The target is a bacterial DUF433 domain-containing protein. Its binding site spans helices and loops, mixing charged, polar and hydrophobic side chains.

Target sequence: MATKALSRYVNRNPEILGGEPIITGTRTSVRAIVGLWRMGIMPEDILSHLPHLTLAQVFDALSFYLDNQGEINEYIENNRVPDELVHPSVKSVLSTL

Starting minibinder, 83 residues: NGIDFKNVTPEDLEKEFPNFDDMAIFGLMAIKEKHPEALEALQKIAKAKKKEDLLKEAQKVMETIHSDINMVYGLSELIKAVQ

This is the structural model for those sequences.
């Protein structure tokens, strides 16, 4: 139970992605946005990968991440593709996502 | 049940794979649109019974799409969903 989970655009819905933090009204996870950001993609350029979002939603997801890093990092780790399924040339991309 | 990737819609992916987020759906739809030659391999990935067969087909698709982050993400999510 997080007292700082309140966010303008982020919520949790048990019926969507098992209750992962998402952008309200979408199936876009905070995990996906953070994955792109941690690869070095600027927030404005995240919109080219997720064009249904606004920049305000992207920044709010990143703000949520900064207050909830342990949880979101755990979602990222639990959703990595096993190394034996990854071609070496793309390993760094898949390990971030 | 079984997805037909030649005719798949975003809604079909949501129903078959309830753990796909929007980025995964966008990535797979982009593969369908821009790389129809990879669809046979995607179909085989979705039906794979052995890890060796899954790896073989995944590598074929990866050789085509490796420079597109959304497509790589979508392939990754499909691989996780079918294991």

Every structure and binding outcome here comes from computation, and none from experiment. Mutations are always in the binder, and each mutant is built on and compared with the baseline, the best design so far.

Problem: Binder Asn19 grazes target Leu17 and Arg27, while binder Asp22 hydrogen-bonds to the target's Arg27 and Thr28 backbone and its Thr28 and His52 side chains. What does N19D/D22Q do?

Solution: The mutant is predicted to bind more weakly. Asp19 stays peripheral, and of position 22's hydrogen bonds, glutamine keeps only the backbone-to-backbone link. Losing that network is the likely cause, though the mutations are not separated.

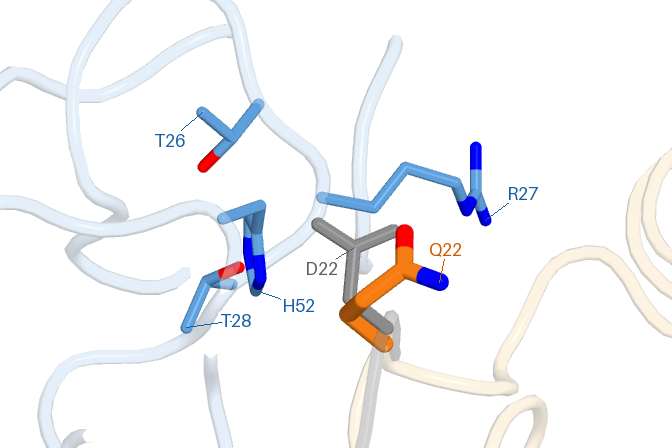
D22Q beside target Arg27, Thr28 and His52, with the old side chain gray, the new one orange and target residues blue. Dashes in these pictures mark polar contacts in a single prediction; the text goes by what most predictions agree on, which may be fewer bonds.

Problem: Leu55, in the binder's fourth helix, rests against target Glu84 and Leu85. How does L55K fare?

Solution: It is predicted to bind more tightly and becomes the baseline. Lys55 still meets Leu85, and binder Gln59 gains a hydrogen bond to that residue's backbone. Lysine may suit this spot by offering a hydrocarbon stem for packing and a positive charge near Glu84.

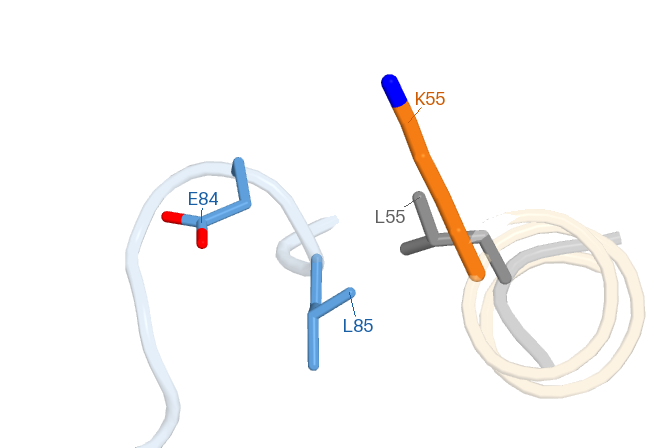
L55K with target Glu84 and Leu85.

Problem: Binder Asp22 bonds to target Arg27, Thr28 and His52, and binder Leu54 just reaches target Leu85. What follows from D22N/L54V?

Solution: This mutant is predicted to bind far more weakly. Asn22 keeps the hydrogen bonds, while Val54 has no lasting target contact. Removing the negative charge near Arg27 may be costly, but the shorter side chain at 54 could also contribute.

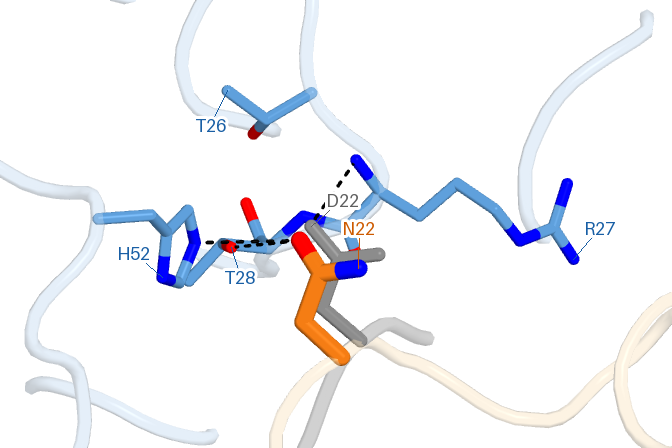
D22N with target Arg27, Thr28 and His52.

Problem: Asn70, in the binder's fifth helix, lies against target His49 and hydrogen-bonds to its backbone and side chain. What does N70S change?

Solution: The design is predicted to bind more weakly. Serine retains only the side-chain bond, probably because it is too short to engage the rest of His49.

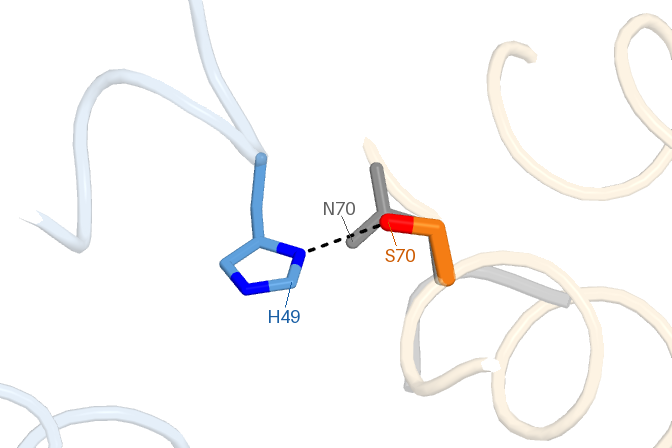
N70S with target His49.

Problem: Binder Lys51 forms a salt bridge with target Glu84, and binder Val72 nestles among target Val90, Val93 and Leu94. What happens with K51L/V72P?

Solution: Predicted binding is far weaker. Leu51 loses the salt bridge, and Pro72 only brushes Leu94. Proline may also distort the fifth helix, though the loss cannot be assigned to either mutation alone.

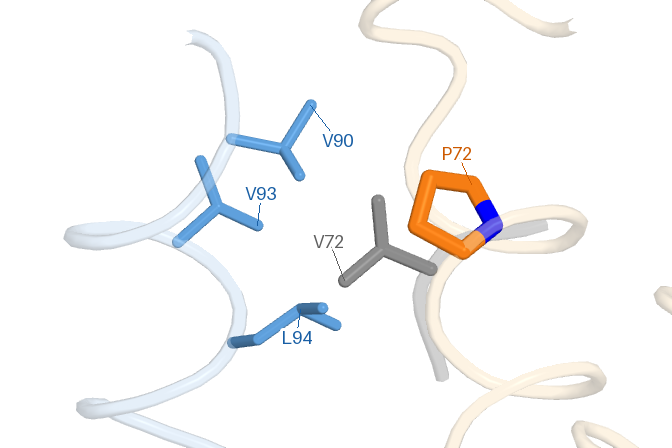
V72P with target Val90, Val93 and Leu94.

Problem: Binder Lys55 leans on target Leu85. How does K55A compare?

Solution: The mutant is predicted to bind more weakly. Alanine hardly reaches Leu85, and binder Lys51 loses its salt bridge to target Glu84. A long side chain at 55 seems to help seat this helix.

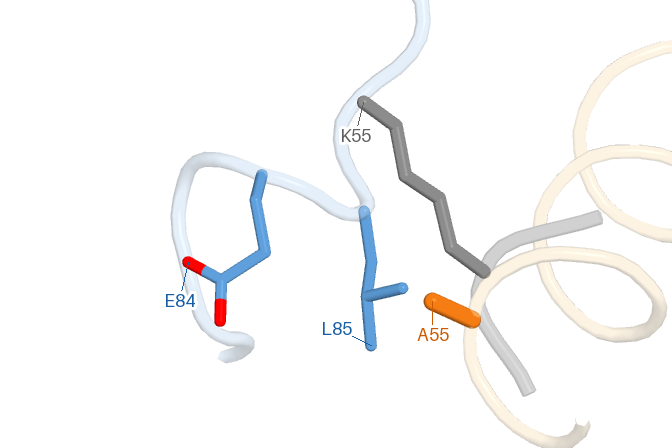
K55A with target Glu84 and Leu85.

Problem: Glu40, in the binder's third helix, makes no persistent contact with the target. What is the effect of E40D?

Solution: It is predicted to bind more weakly. Asp40 is also away from the interface, so direct contacts offer no explanation. Aspartate's lower helix propensity is one possibility.

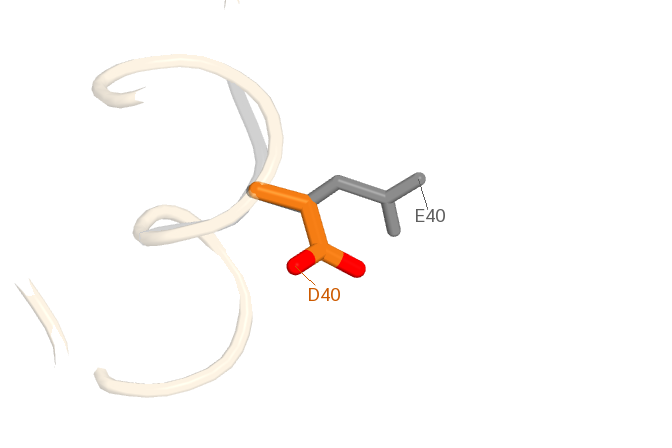
E40D, with no target residue near enough to show.

Problem: Glu77, in the binder's fifth helix, makes a salt bridge with target Arg31. What does E77Q do?

Solution: The mutant is predicted to bind more tightly and is the new baseline. Gln77 hydrogen-bonds to Arg31 and to the backbone of target Asn79. An amide can donate as well as accept hydrogen bonds, which may outweigh the lost charge pairing.

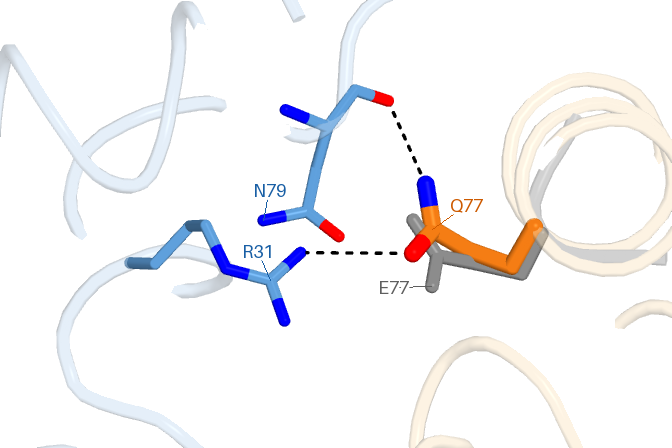
E77Q with target Arg31 and Asn79.

Problem: Binder Tyr73 hydrogen-bonds to target Arg31 and touches target Leu97. How does Y73K fare?

Solution: Weaker binding is predicted. Lys73 loses both interactions and merely skims target Asn79. It lacks the ring's packing surface, and its charge is probably unwelcome near Arg31.

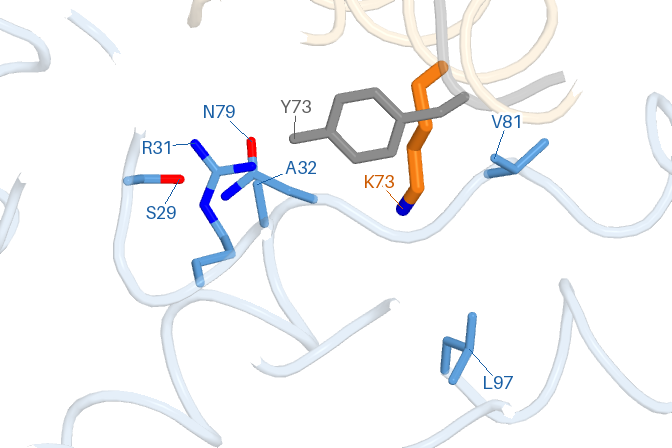
Y73K with target residues including Arg31, Asn79 and Leu97.

Problem: Binder Met23 fits against target Ala32, Leu36 and Leu50, and binder Ile79 against target Val81. What comes of M23H/I79P?

Solution: The pair is predicted to bind far more weakly. His23 loses Leu50, and Pro79 trades Val81 for a glancing contact with target Leu85. A polar ring on a hydrophobic patch and a proline in a helix are both plausible causes.

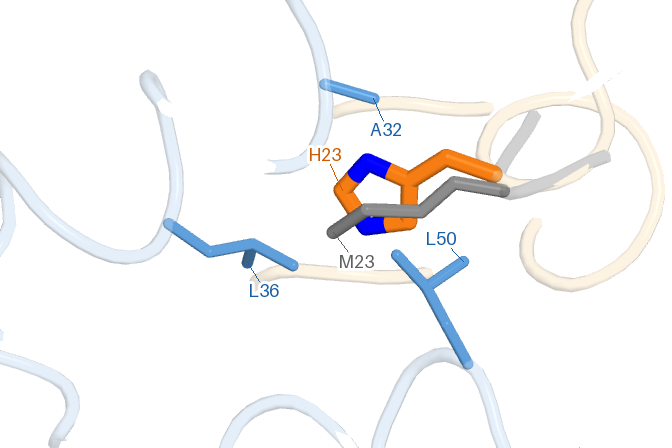
M23H with target Ala32, Leu36 and Leu50.

Problem: Phe20, in a binder loop, makes a backbone hydrogen bond to target Arg27. What does F20Y change?

Solution: This mutant is predicted to bind more weakly. The backbone bond survives, but binder Glu14 loses its salt bridge to Arg27. The added hydroxyl may disturb the loop, although its own contacts do not show how.

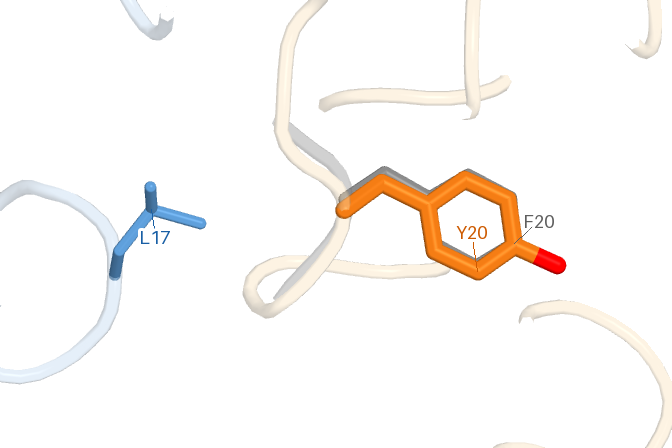
F20Y with target Leu17.

Problem: Binder Asp21 touches target Leu17 and hydrogen-bonds to target Ser29, while binder Asp22 engages target Arg27, Thr28 and His52. What happens with D21T/D22W?

Solution: It is predicted to bind far more weakly. No reliable bound arrangement emerges, so the new contacts are unknown. Both negative charges are gone, and tryptophan is probably too bulky for this polar niche.

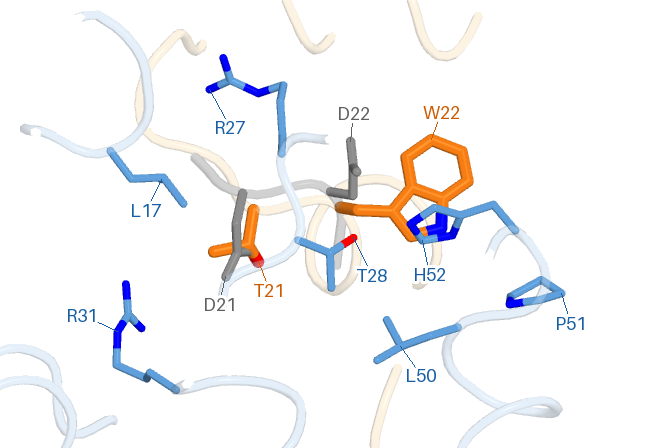
D21T/D22W with target residues including Leu17, Arg27, Thr28 and His52.

Problem: Binder Phe20 bonds through its backbone to target Arg27, and Phe26, in the binder's second helix, sits against target Leu50 and His52. How does F20L/F26M compare?

Solution: The mutant is predicted to bind more tightly, and both mutations join the baseline. Leu20 keeps the backbone bond, Met26 shifts to target Pro51, and binder Gln59 adds a hydrogen bond to the backbone of target Val86. Slimmer side chains may let the binder settle better, but neither mutation is tested alone.

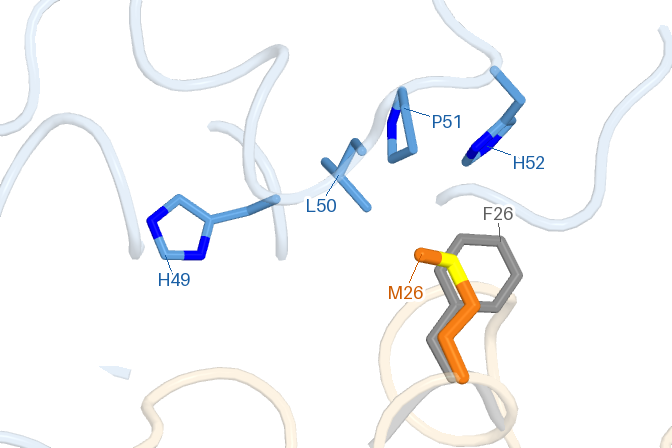
F26M with target His49, Leu50, Pro51 and His52.

Problem: Asp22, in the binder's second helix, still bonds to target Arg27, Thr28 and His52. What does D22E do?

Solution: Predicted binding is about the same, so Asp22 stays. Glu22 keeps hydrogen bonds to Arg27 and Thr28 but only touches His52. Of the replacements tried here, it alone preserves the charge, suggesting that a carboxylate matters, although the others all came with a second mutation.

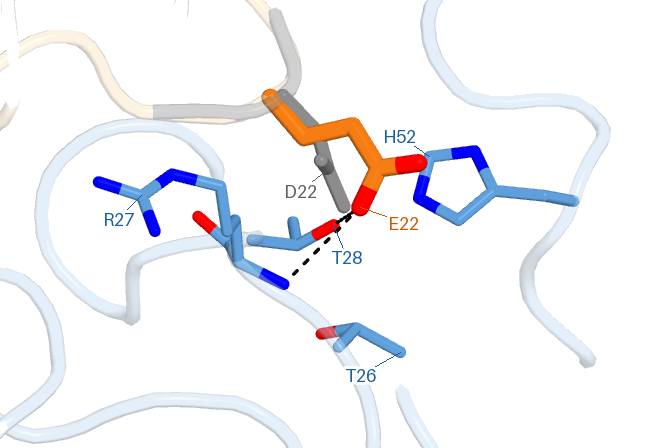
D22E with target Arg27, Thr28 and His52.

Problem: Binder Gln77 hydrogen-bonds to target Arg31 and the backbone of target Asn79. What follows from Q77W?

Solution: The design is predicted to bind far more weakly. Trp77 lies against both residues but bonds to neither, and binder Gln59 loses its hydrogen bonds to the target backbone. Bulk apparently cannot substitute for well-placed polar groups here.

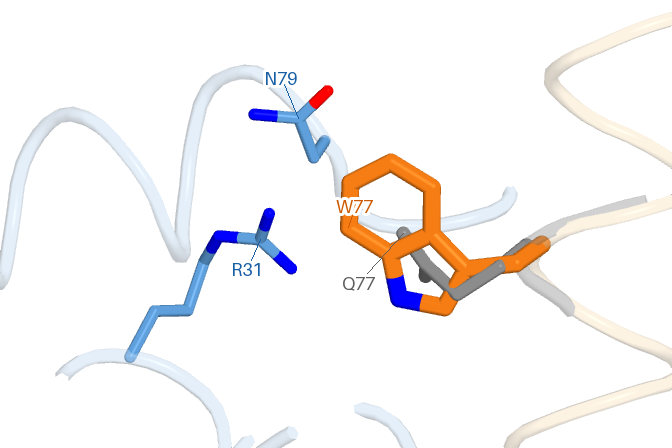
Q77W with target Arg31 and Asn79.

Problem: Glu63, in the binder's fourth helix, rests on target His87. How does E63D fare?

Solution: It is predicted to bind more weakly. Asp63 gains a hydrogen bond to His87, but binder Leu54 and Gln59 lose contacts with target Leu85. The shorter side chain may make its bond at the expense of the helix's overall fit.

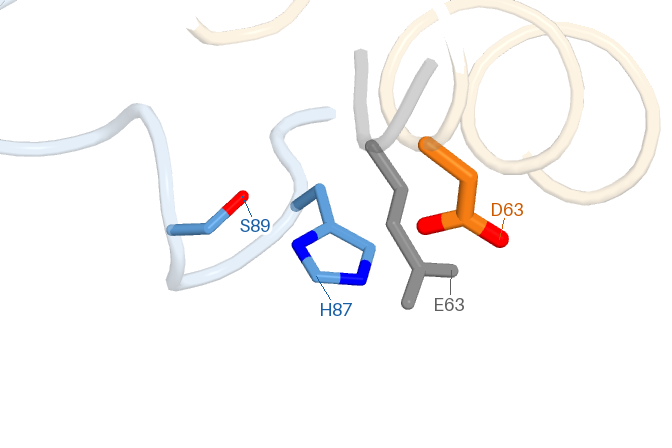
E63D with target His87 and Ser89.

Problem: Binder Met62 contacts target Val86, His87 and Val90. What is the effect of M62Y?

Solution: The prediction is essentially unchanged, and the baseline keeps Met62. Tyrosine holds those contacts and also reaches target Leu94, while binder Leu54 and Gln59 lose their grip on target Leu85. The gains and losses may cancel.

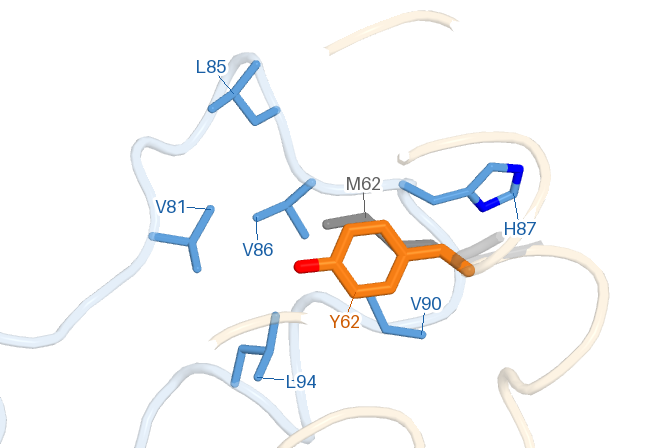
M62Y with target residues including Val86, His87, Val90 and Leu94.

Problem: Binder Lys51 pairs with target Glu84 in a salt bridge. What does K51R change?

Solution: The mutant is predicted to bind about as tightly, so Lys51 remains. Arginine forms the same bridge, suggesting that either positive side chain serves.

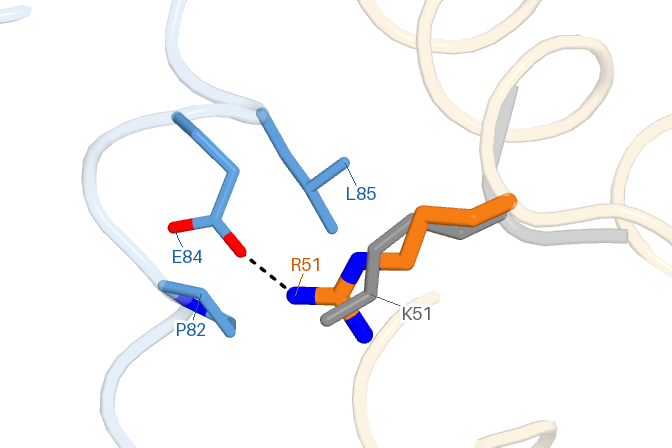
K51R with target Pro82, Glu84 and Leu85.

The best design carries F20L/F26M/L55K/E77Q and is predicted to bind far more tightly than the start, with a confidently modelled interface.

Final sequence: NGIDFKNVTPEDLEKEFPNLDDMAIMGLMAIKEKHPEALEALQKIAKAKKKEDLKKEAQKVMETIHSDINMVYGLSQLIKAVQ

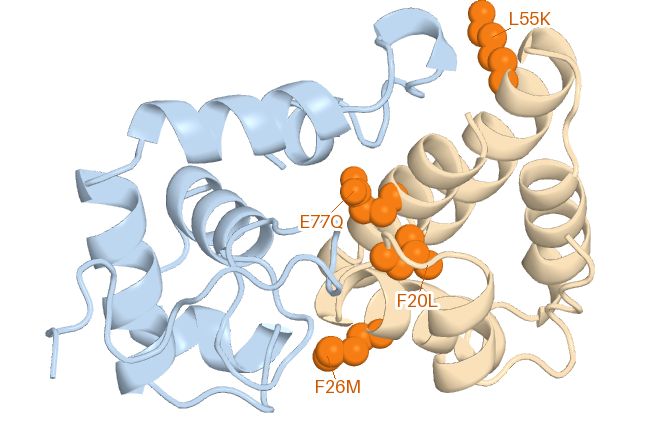
The final complex, with the target pale blue, the binder pale orange and the mutated side chains as orange spheres.

The predictions favor a binder that combines precise polar contacts with hydrophobic packing. On the polar side, that means an acidic residue at binder position 22 for target Arg27 and Thr28, asparagine at 70 for target His49, and tyrosine at 73 and glutamine at 77 around target Arg31. Near target Glu84 and Leu85, they favor lysine or arginine at 51 and lysine at 55.

For packing, the predictions favor leucine at binder position 20 together with methionine at 26, and accept methionine or tyrosine at 62. Binder Met23, Val72 and Ile79 cover hydrophobic target surfaces and seem worth keeping, though each was changed only in a pair. The changes to avoid, as modelled, are proline in the fifth helix, bulky aromatics at polar anchors, and shorter side chains at 55, 63 and 70. Even conservative mutations such as F20Y and E40D can weaken predicted binding.